The site on this fibronectin/fibrinogen-binding protein from Bacillales is a helical surface where a few nonpolar side chains lie among many amides and charges. A binder has to cover the greasy parts without stranding polar groups that would otherwise be satisfied by water.

Target sequence: MMRVANVNAFKQRANDLVRFVQQQLHKYQNKLAKLIEEYEQSKNKDTEQLYGELITANIYRIKQGDKEVTALNYYTNEEVVIPLNPTKSPSANAQYYYKQYNRMKTRERELQHQIQLTKDNIDYFSNNRTTITSYFCP

The starting binder is a nanobody, numbered sequentially along its chain: QVQLQESGGGLVQAGGSLRLSCAASGSISSLYVTTWYRQAPGKQREWVATMTTDGITFYASSVEGRFTLSRDNAKNTVYLQMNSLKPEDTAVYYCNLYSGGRDYWGQGTQVTVSS

Predicted complex (target, then binder):
């Protein structure tokens, strides 16, 4: 026979577990939205790659000191204005954009992995809370 | 064998409202994370909103205060209420559901907001 004191201690332990799970859910839920936003931003890497390519293709007409170059994006048939650091050589400006592209590409893979892990943790703790609630509070 | 169908898109005047639906059929648990994306022609895909398994909602700054996620667990359907629509909201809207370690995607629904 379970005494009243044992039942109350059991319910308090169950409530403590639910509170812990809820705290973990809040943590991962807040993290997910930020990760998704960063992931969608990291996909802007095509612009960085394009700028590196266009600077390289137009290098013959770019001089150190230029603050920008206007080049034709042959994929869209529209001109784009590419910012340049005037203190750097034309090739250094191209390398800057390629470096940003590679950094964003690496970041994209890391964010995709982190998003997947975060979704898995939300699944895990959501199921844990449902199980705890169903077992202890029918 | 889960299938998603978005619906509720269409043409609306600026300032108007639409409600998008994302309905899941087949064997899916009632515990899923829902994410809406949108993509305008010639632009990259944009995150719009996420609803967690708890029904906690997060919104992109461009839509916060105007868009509201909700769901009907009995129908395995998530709704995106879009108010005060602007021409900038014109896009194909895609629904994603994540459950049981899997992502499920719909085919998208067109939303067009005229001035």
């Amino acid at each position: 026979m379970m005494r009243v004191a044992n039942v109350n201690a059991f319910k308090q332990r169950a409530n403590d577990l639910v509170r812990f799970v809820q705290q973990q859910l809040h943590k991962y839920q807040n993290k997910l939205a930020k990760l998704i936003e960063e992931y969608e931003q990291s996909k802007n890497k095509d612009t960085e790659q394009l700028y590196g390519e266009l600077i390289t293709a137009n290098i013959y007409r770019i001089k150190q000191g230029d603050k920008e170059v206007t080049a034709l994006n042959y994929y869209t048939n529209e001109e784009v204005v590419i910012p340049l650091n005037p203190t750097k050589s034309p090739s250094a400006n191209a390398q800057y954009y390629y470096k940003q592209y590679n950094r964003m590409k690496t970041r994209e893979r890391e964010l995709q992995h982190q998003i997947q892990l975060t979704k898995d943790n939300i699944d895990y703790f959501s199921n844990n809370r449902t199980t705890i609630t169903s077992y202890f509070c029918p | 064998q889960v299938q998603l169908q978005e619906s509720g898109g269409g043409l609306v005047q600026a300032g108007g409202s639409l409600r998008l639906s994302c309905a899941a059929s087949g064997s899916i648990s009632s515990l899923y994370v829902t994410t809406w994306y949108r993509q305008a022609p010639g632009k990259q895909r944009e995150w719009v909103a996420t609803m967690t398994t708890d029904g906690i909602t997060f919104y992109a700054s461009s839509v916060e205060g105007r868009f509201t996620l909700s769901r009907d667990n009995a129908k395995n359907t998530v709704y995106l209420q879009m108010n005060s629509l602007k021409p900038e909201d014109t896009a194909v809207y895609y629904c994603n559901l994540y459950s049981g370690g899997r992502d499920y995607w719909g085919q998208g629904t067109q939303v067009t907001v005229s001035s």

All structures and binding changes described here are computed, and none is measured at the bench. Each mutant is built on the working design, the best so far, and compared with it.

## Y32K

Y32K is expected to make a weaker binder. The binder's Tyr32, in CDR1, has no lasting contact with the target, and the lysine mutant cannot be placed reliably, so contacts do not explain the drop. The working design keeps its tyrosine.

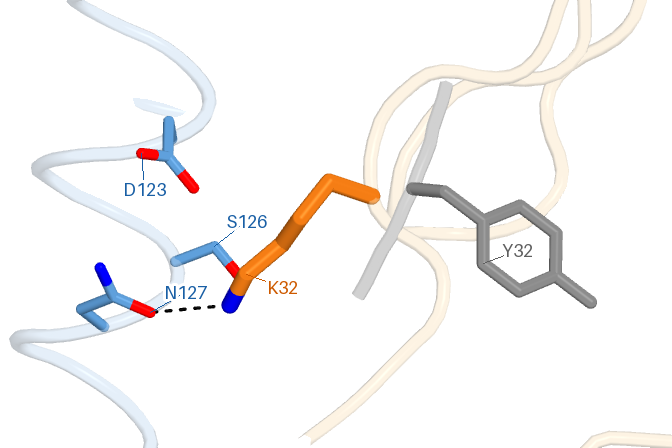
Y32K near target Asp123, Ser126 and Asn127, with the old side chain gray, the new one orange and target residues blue. Here and below, any dashes link polar atoms that lie close in one sampled model; some don't hold up in repeat predictions, and the text doesn't count them.

## Y98L and G100T

With Y98L and G100T, both in CDR3, predicted affinity falls sharply. The binder's Tyr98 lies against target Lys119 and Asp123 and hydrogen-bonds to Asp120, while its Gly100 only grazes Asp123. Leucine cannot supply that hydrogen bond, a plausible cost, but the mutant's pose is uncertain and the threonine may share the blame. Neither edit is kept.

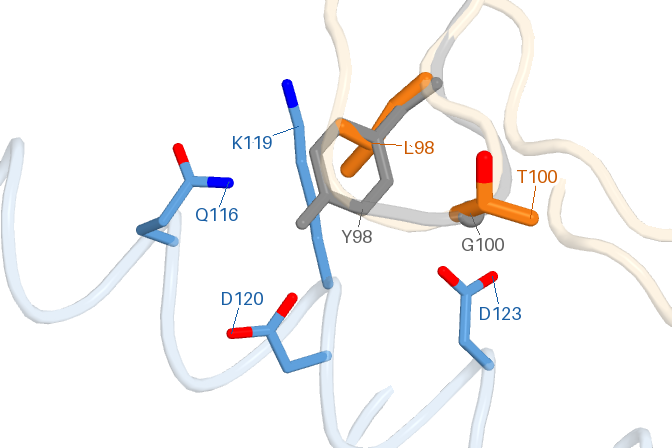
Y98L and G100T overlaid on the earlier pose, with target Gln116, Lys119, Asp120 and Asp123.

## L31F and Y98G

The mutant carrying L31F and Y98G is expected to be a much weaker binder. Leu31 in CDR1 rests on target Ser126 and Asn127, where phenylalanine would need more room, and glycine at 98 removes both ring and hydroxyl. No dependable pose emerges, and either change could be responsible. Both are dropped.

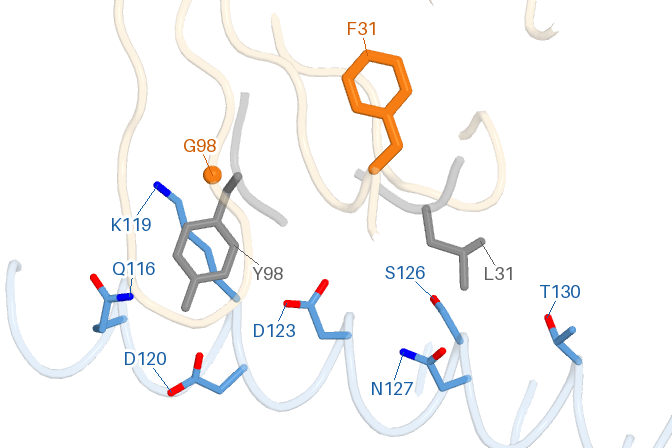
L31F and Y98G overlaid on the earlier pose, with target Lys119, Asp120, Asp123, Ser126 and Asn127.

## Y98F and G101E

Predicted affinity falls steeply with Y98F and G101E, and the pair is discarded. Phenylalanine keeps the ring but lacks the hydroxyl to bond with target Asp120. Glutamate replaces a CDR3 glycine that skims target Asp123, potentially bringing like charges together. Both explanations are tentative, since the mutant has no settled placement.

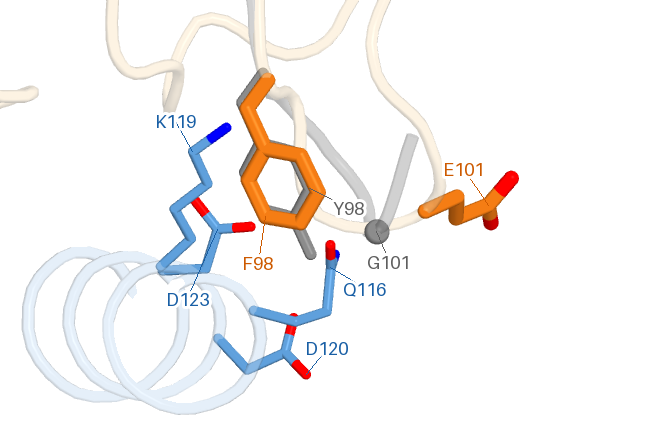
Y98F and G101E overlaid on the earlier pose, with target Gln116, Lys119, Asp120 and Asp123.

## F58W and G101I

Combining F58W with G101I gives what is expected to be a far weaker binder. Phe58 in CDR2 sits against target Asn30 and Ala33. Tryptophan adds bulk there, and isoleucine stiffens and enlarges the CDR3 loop beside target Asp123. Crowding at either place is conceivable, though no reliable pose confirms it. The working design is unchanged.

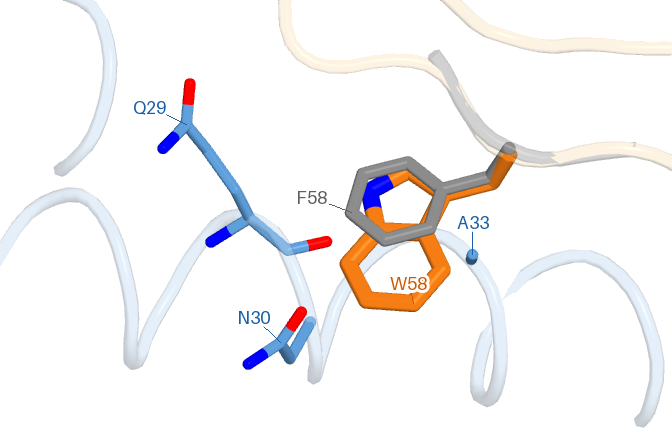
F58W overlaid on the earlier pose, with target Gln29, Asn30 and Ala33.

## F58N

F58N alone makes predicted affinity fall, and it is not adopted. The ring that covers target Asn30 and Ala33 gives way to a small amide, and the binding mode becomes uncertain. The methyl group of Ala33 offers an amide nothing to bond with, so this position may need a nonpolar side chain.

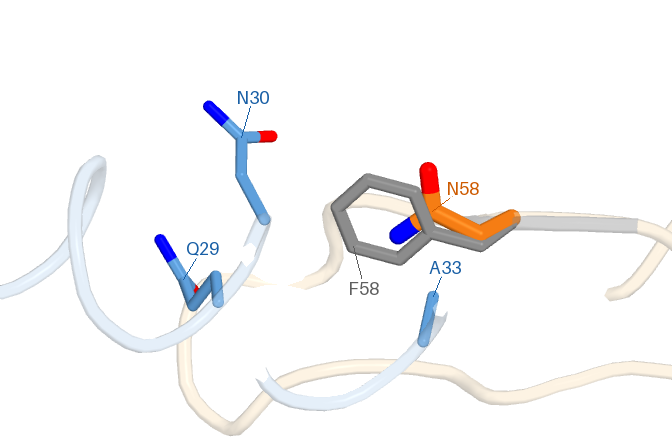
F58N overlaid on the earlier pose, with target Gln29, Asn30 and Ala33.

## F58H and G100L

A weaker binder is expected from F58H with G100L. Histidine puts a more polar ring opposite target Ala33, and leucine adds a greasy side chain near target Asp123. Both look like poor chemical matches, but the mutant cannot be positioned with confidence and their effects cannot be separated. Neither carries forward.

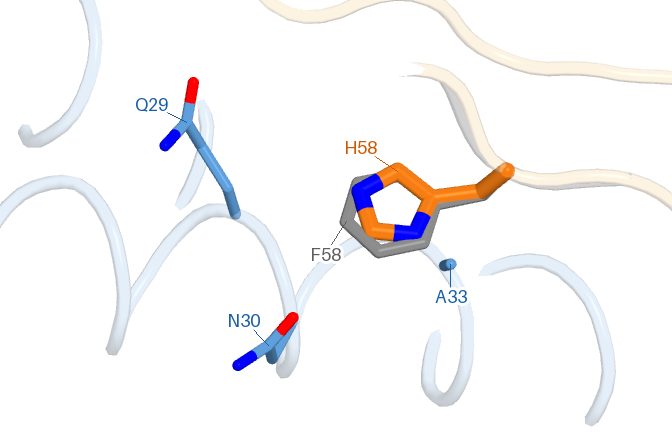
F58H overlaid on the earlier pose, with target Gln29, Asn30 and Ala33.

## F58I

With F58I, predicted affinity rises. Isoleucine keeps the packing on target Ala33 and gives up Asn30. New contacts also appear elsewhere: the binder's framework Trp47 meets target Glu40, its Thr50 meets Ile36, and the backbone of its Asp54 hydrogen-bonds to Gln29. A compact, branched, nonpolar side chain seems to let this face settle more closely on the helix. This mutant becomes the working design.

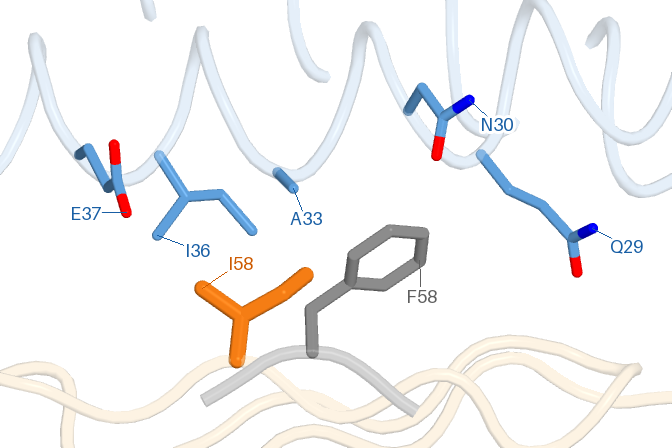
F58I with target Gln29, Asn30, Ala33, Ile36 and Glu37.

## I56L and I58L

I56L and I58L together are expected to give a much weaker binder. The two CDR2 leucines retain the partners of the isoleucines, target Gln29 and Ala33 respectively, so the contacts leave the loss unexplained. Shape may matter at one or both positions, since isoleucine branches next to the backbone and leucine farther out. Both isoleucines stay.

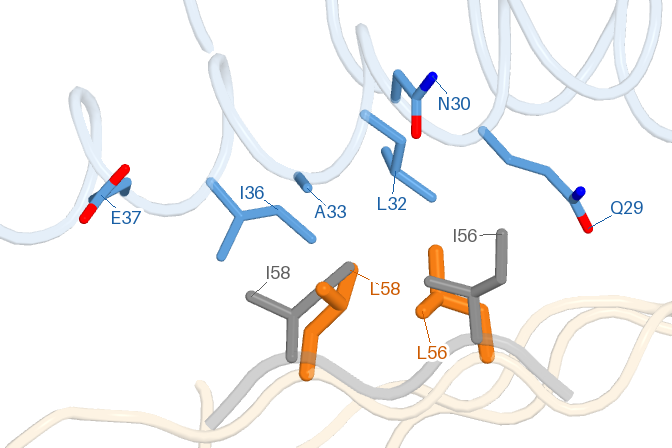
I56L and I58L with target Gln29, Asn30, Leu32 and Ala33.

## L31F and I56K

Pairing L31F with I56K makes predicted affinity fall a long way. The edits replace binder Leu31, against target Ser126 and Asn127, with a larger ring, and binder Ile56, against Gln29, with a flexible cation. The resulting pose is unreliable. Phe31 has now appeared in two poorly ranked mutants, though never alone. Both edits are set aside.

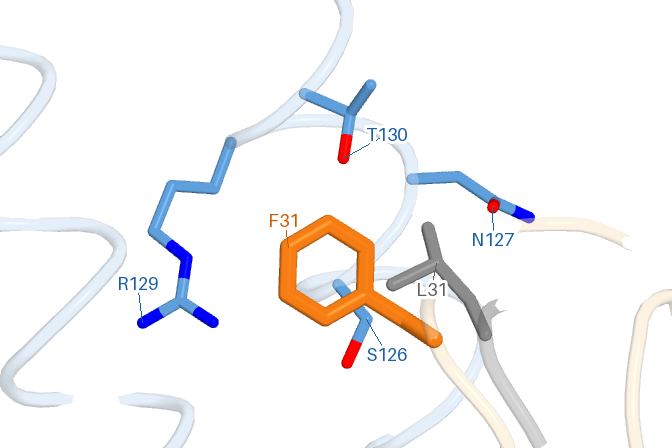
L31F with target Ser126, Asn127, Arg129 and Thr130.

## V33I and T53V

The mutant with V33I and T53V is expected to be a stronger binder. In CDR1, Val33 hardly reaches target Leu32, Lys119 and Ile122, whereas isoleucine, one carbon larger, packs against all three. In CDR2, Val53 loses the threonine's hydrogen bond to target Ser126, still rests on Ile122 and Ser126, and gains a backbone hydrogen bond to Gln29. Fuller cover of the nonpolar patch probably helps, though neither edit can be credited alone. Both enter the working design.

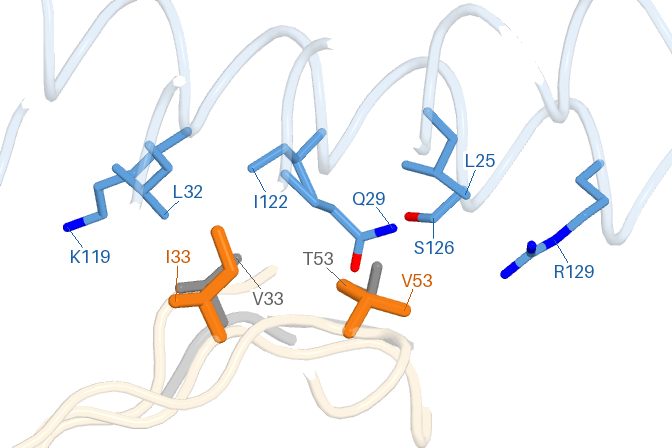
V33I and T53V with target Gln29, Leu32, Lys119, Ile122 and Ser126.

## D54G

Predicted affinity falls heavily with D54G. Asp54 in CDR2 forms a salt bridge with target Arg129, and both packs against and hydrogen-bonds to Gln29. Glycine preserves only the backbone bond to Gln29, and binder Leu31 also loses touch with target Asn127. The aspartate appears to tie the binder to both helices at once, and it is retained.

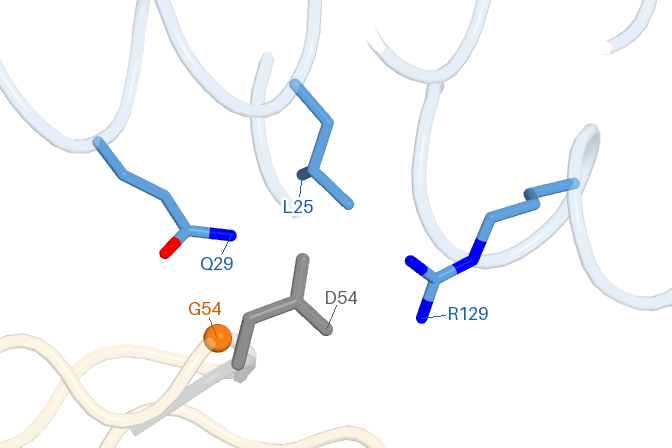
D54G with target Leu25, Gln29 and Arg129.

## S30D and I56V

S30D with I56V leaves predicted affinity about level. Position 30 in CDR1 makes no persistent target contact as either serine or aspartate. At 56, valine trades isoleucine's packing on target Gln29 for glancing contact with Gln29, Asn30 and Ala33, which suggests some tolerance for a smaller side chain that branches the same way. The working design stands.

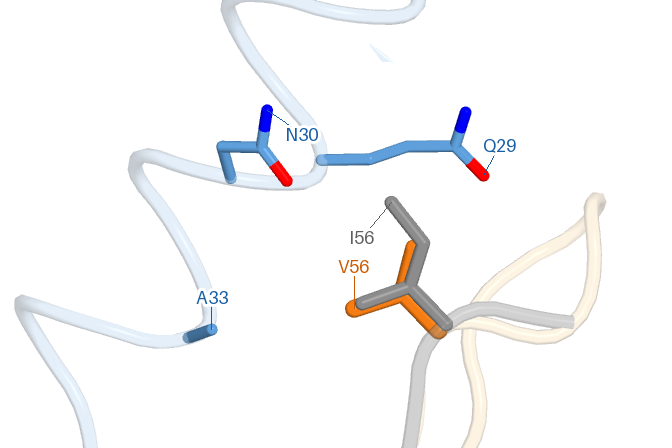
I56V with target Gln29, Asn30 and Ala33.

## I33W and Y98L

A far weaker binder is expected when I33W joins Y98L. Tryptophan may overfill the space that binder Ile33 occupies among target Leu32, Lys119 and Ile122. Leucine cannot replace the hydrogen bonds that binder Tyr98 now makes to target Gln116 and Asp120. With no trustworthy pose, both remain conjectures, and neither edit is taken up.

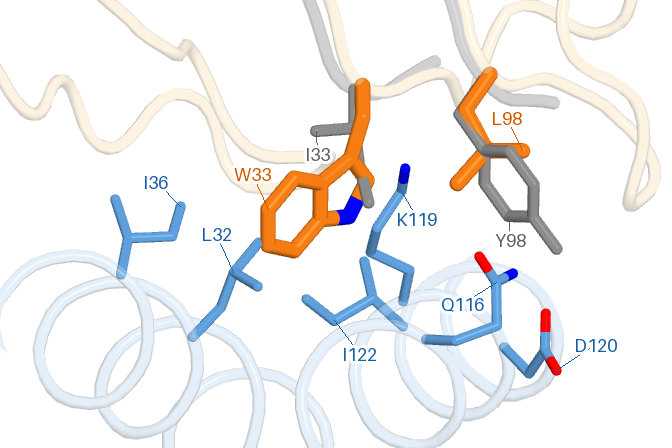
I33W and Y98L overlaid on the earlier pose, with target Leu32, Gln116, Lys119, Asp120 and Ile122.

## G100N and D103Q

With G100N and D103Q in CDR3, predicted affinity falls. Asn100 keeps the glycine's backbone hydrogen bond to target Asp123 and adds a bond to Asn127. Gln103, however, gives up the aspartate's salt bridge with target Lys119 and merely brushes Gln116. The lost charge pair may outweigh the new bond, although the edits are not tested apart. Both are left behind.

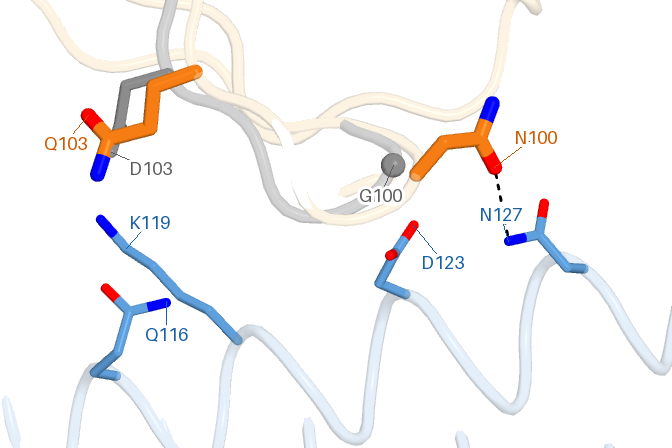
G100N and D103Q with target Gln116, Lys119, Asp123 and Asn127.

## V53S

V53S is expected to produce a much weaker binder. Serine makes only faint contact with target Gln29, Ile122 and Ser126, losing valine's packing and backbone hydrogen bond. Binder Leu31 also parts from target Asn127, and binder Ile58 from Glu37. Threonine and valine both pack here, so the branched shape that serine lacks is probably what counts. Valine remains.

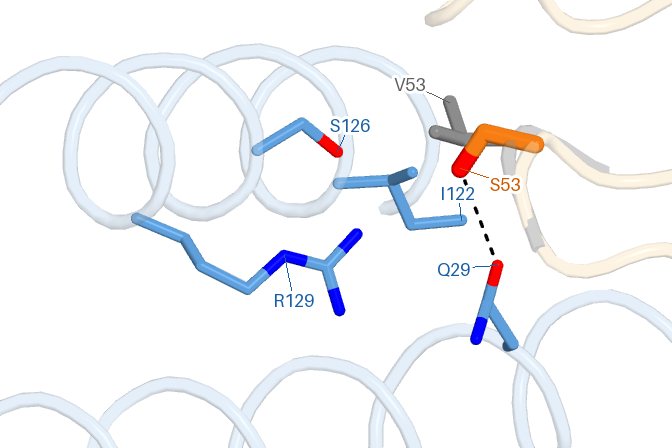
V53S with target Gln29, Ile122, Ser126 and Arg129.

## I33Q

I33Q brings a large fall in predicted affinity. The binder adopts a different pose, in which its Gln33 hydrogen-bonds to target His26 and Gln29 instead of packing among Leu32, Lys119 and Ile122. An amide likely suits that largely hydrocarbon patch poorly, and the new bonds do not appear to compensate. Isoleucine is kept.

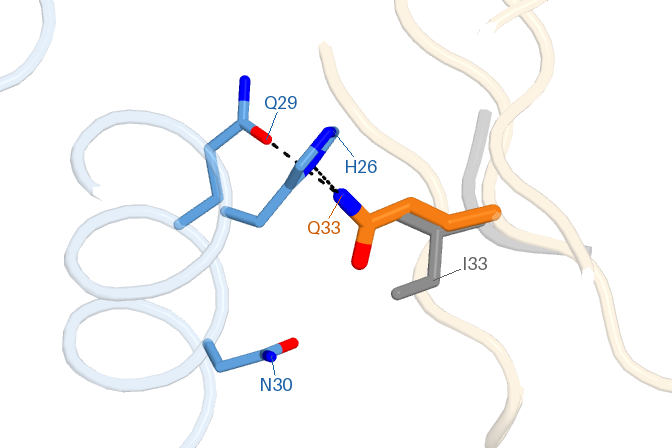
I33Q with target His26, Gln29 and Asn30, the old binder overlaid on the new pose.

## S30D

On its own, S30D leaves predicted affinity essentially unchanged. Neither serine nor aspartate at this binder position engages the target steadily, so the added charge has no evident partner. This also suggests that I56V is roughly neutral in the earlier pair. The working design keeps Ser30.

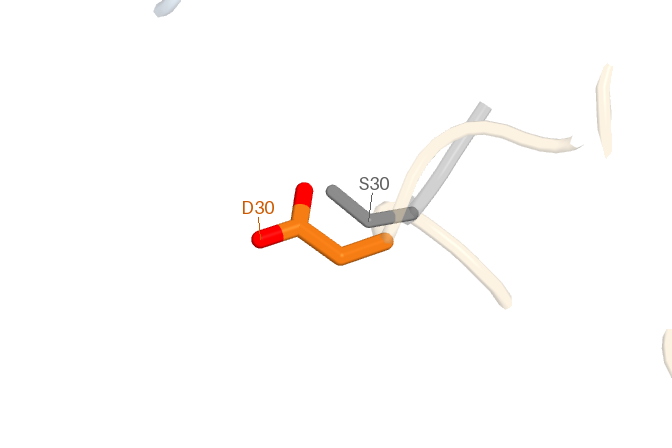
S30D, with no target residue close enough to be drawn.

## What the target wants

The best design carries V33I, T53V and F58I. It is expected to be a much stronger binder than the start, though its modelled interface is only moderately certain.

Final sequence: QVQLQESGGGLVQAGGSLRLSCAASGSISSLYITTWYRQAPGKQREWVATMTVDGITIYASSVEGRFTLSRDNAKNTVYLQMNSLKPEDTAVYYCNLYSGGRDYWGQGTQVTVSS

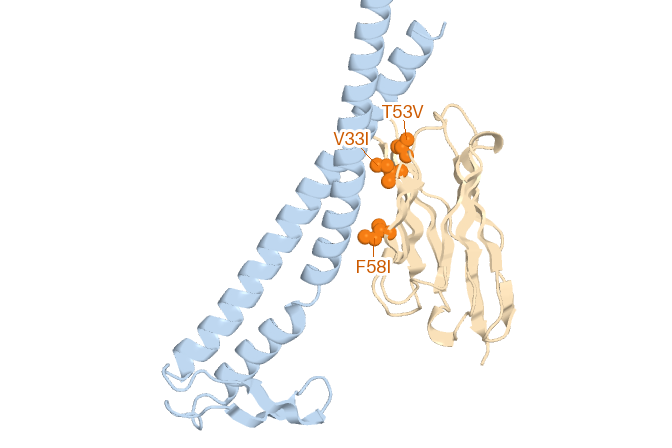
The final complex, with the target pale blue, the binder pale orange and side chains that differ from the start as orange spheres.

The predictions favor compact, branched, nonpolar side chains at three binder positions: Ile33 against target Leu32, Lys119 and Ile122, Val53 against Ile122 and Ser126, and Ile58 against Ala33 and Glu37. Binder Leu31, Trp47, Thr50 and Ile56 extend the packing.

Around these, the models favor matched polar groups. Binder Asp54 pairs with target Arg129 and, like binder Thr52, hydrogen-bonds to Gln29. In CDR3, Asp103 pairs with target Lys119, Tyr98 bonds to Gln116 and Asp120, and the backbones of Gly100 and Gly101 bond to Asp123. Every mutant altering these CDR3 residues fares worse, although each carries two edits.

The predictions argue against glutamine at binder position 33, serine at 53, glycine at 54, asparagine at 58 and lysine at 32. Larger rings at 31, 33 and 58, and leucines at 56 and 58, are suspect on evidence from paired edits only. Position 30 accepts serine or aspartate with little predicted difference.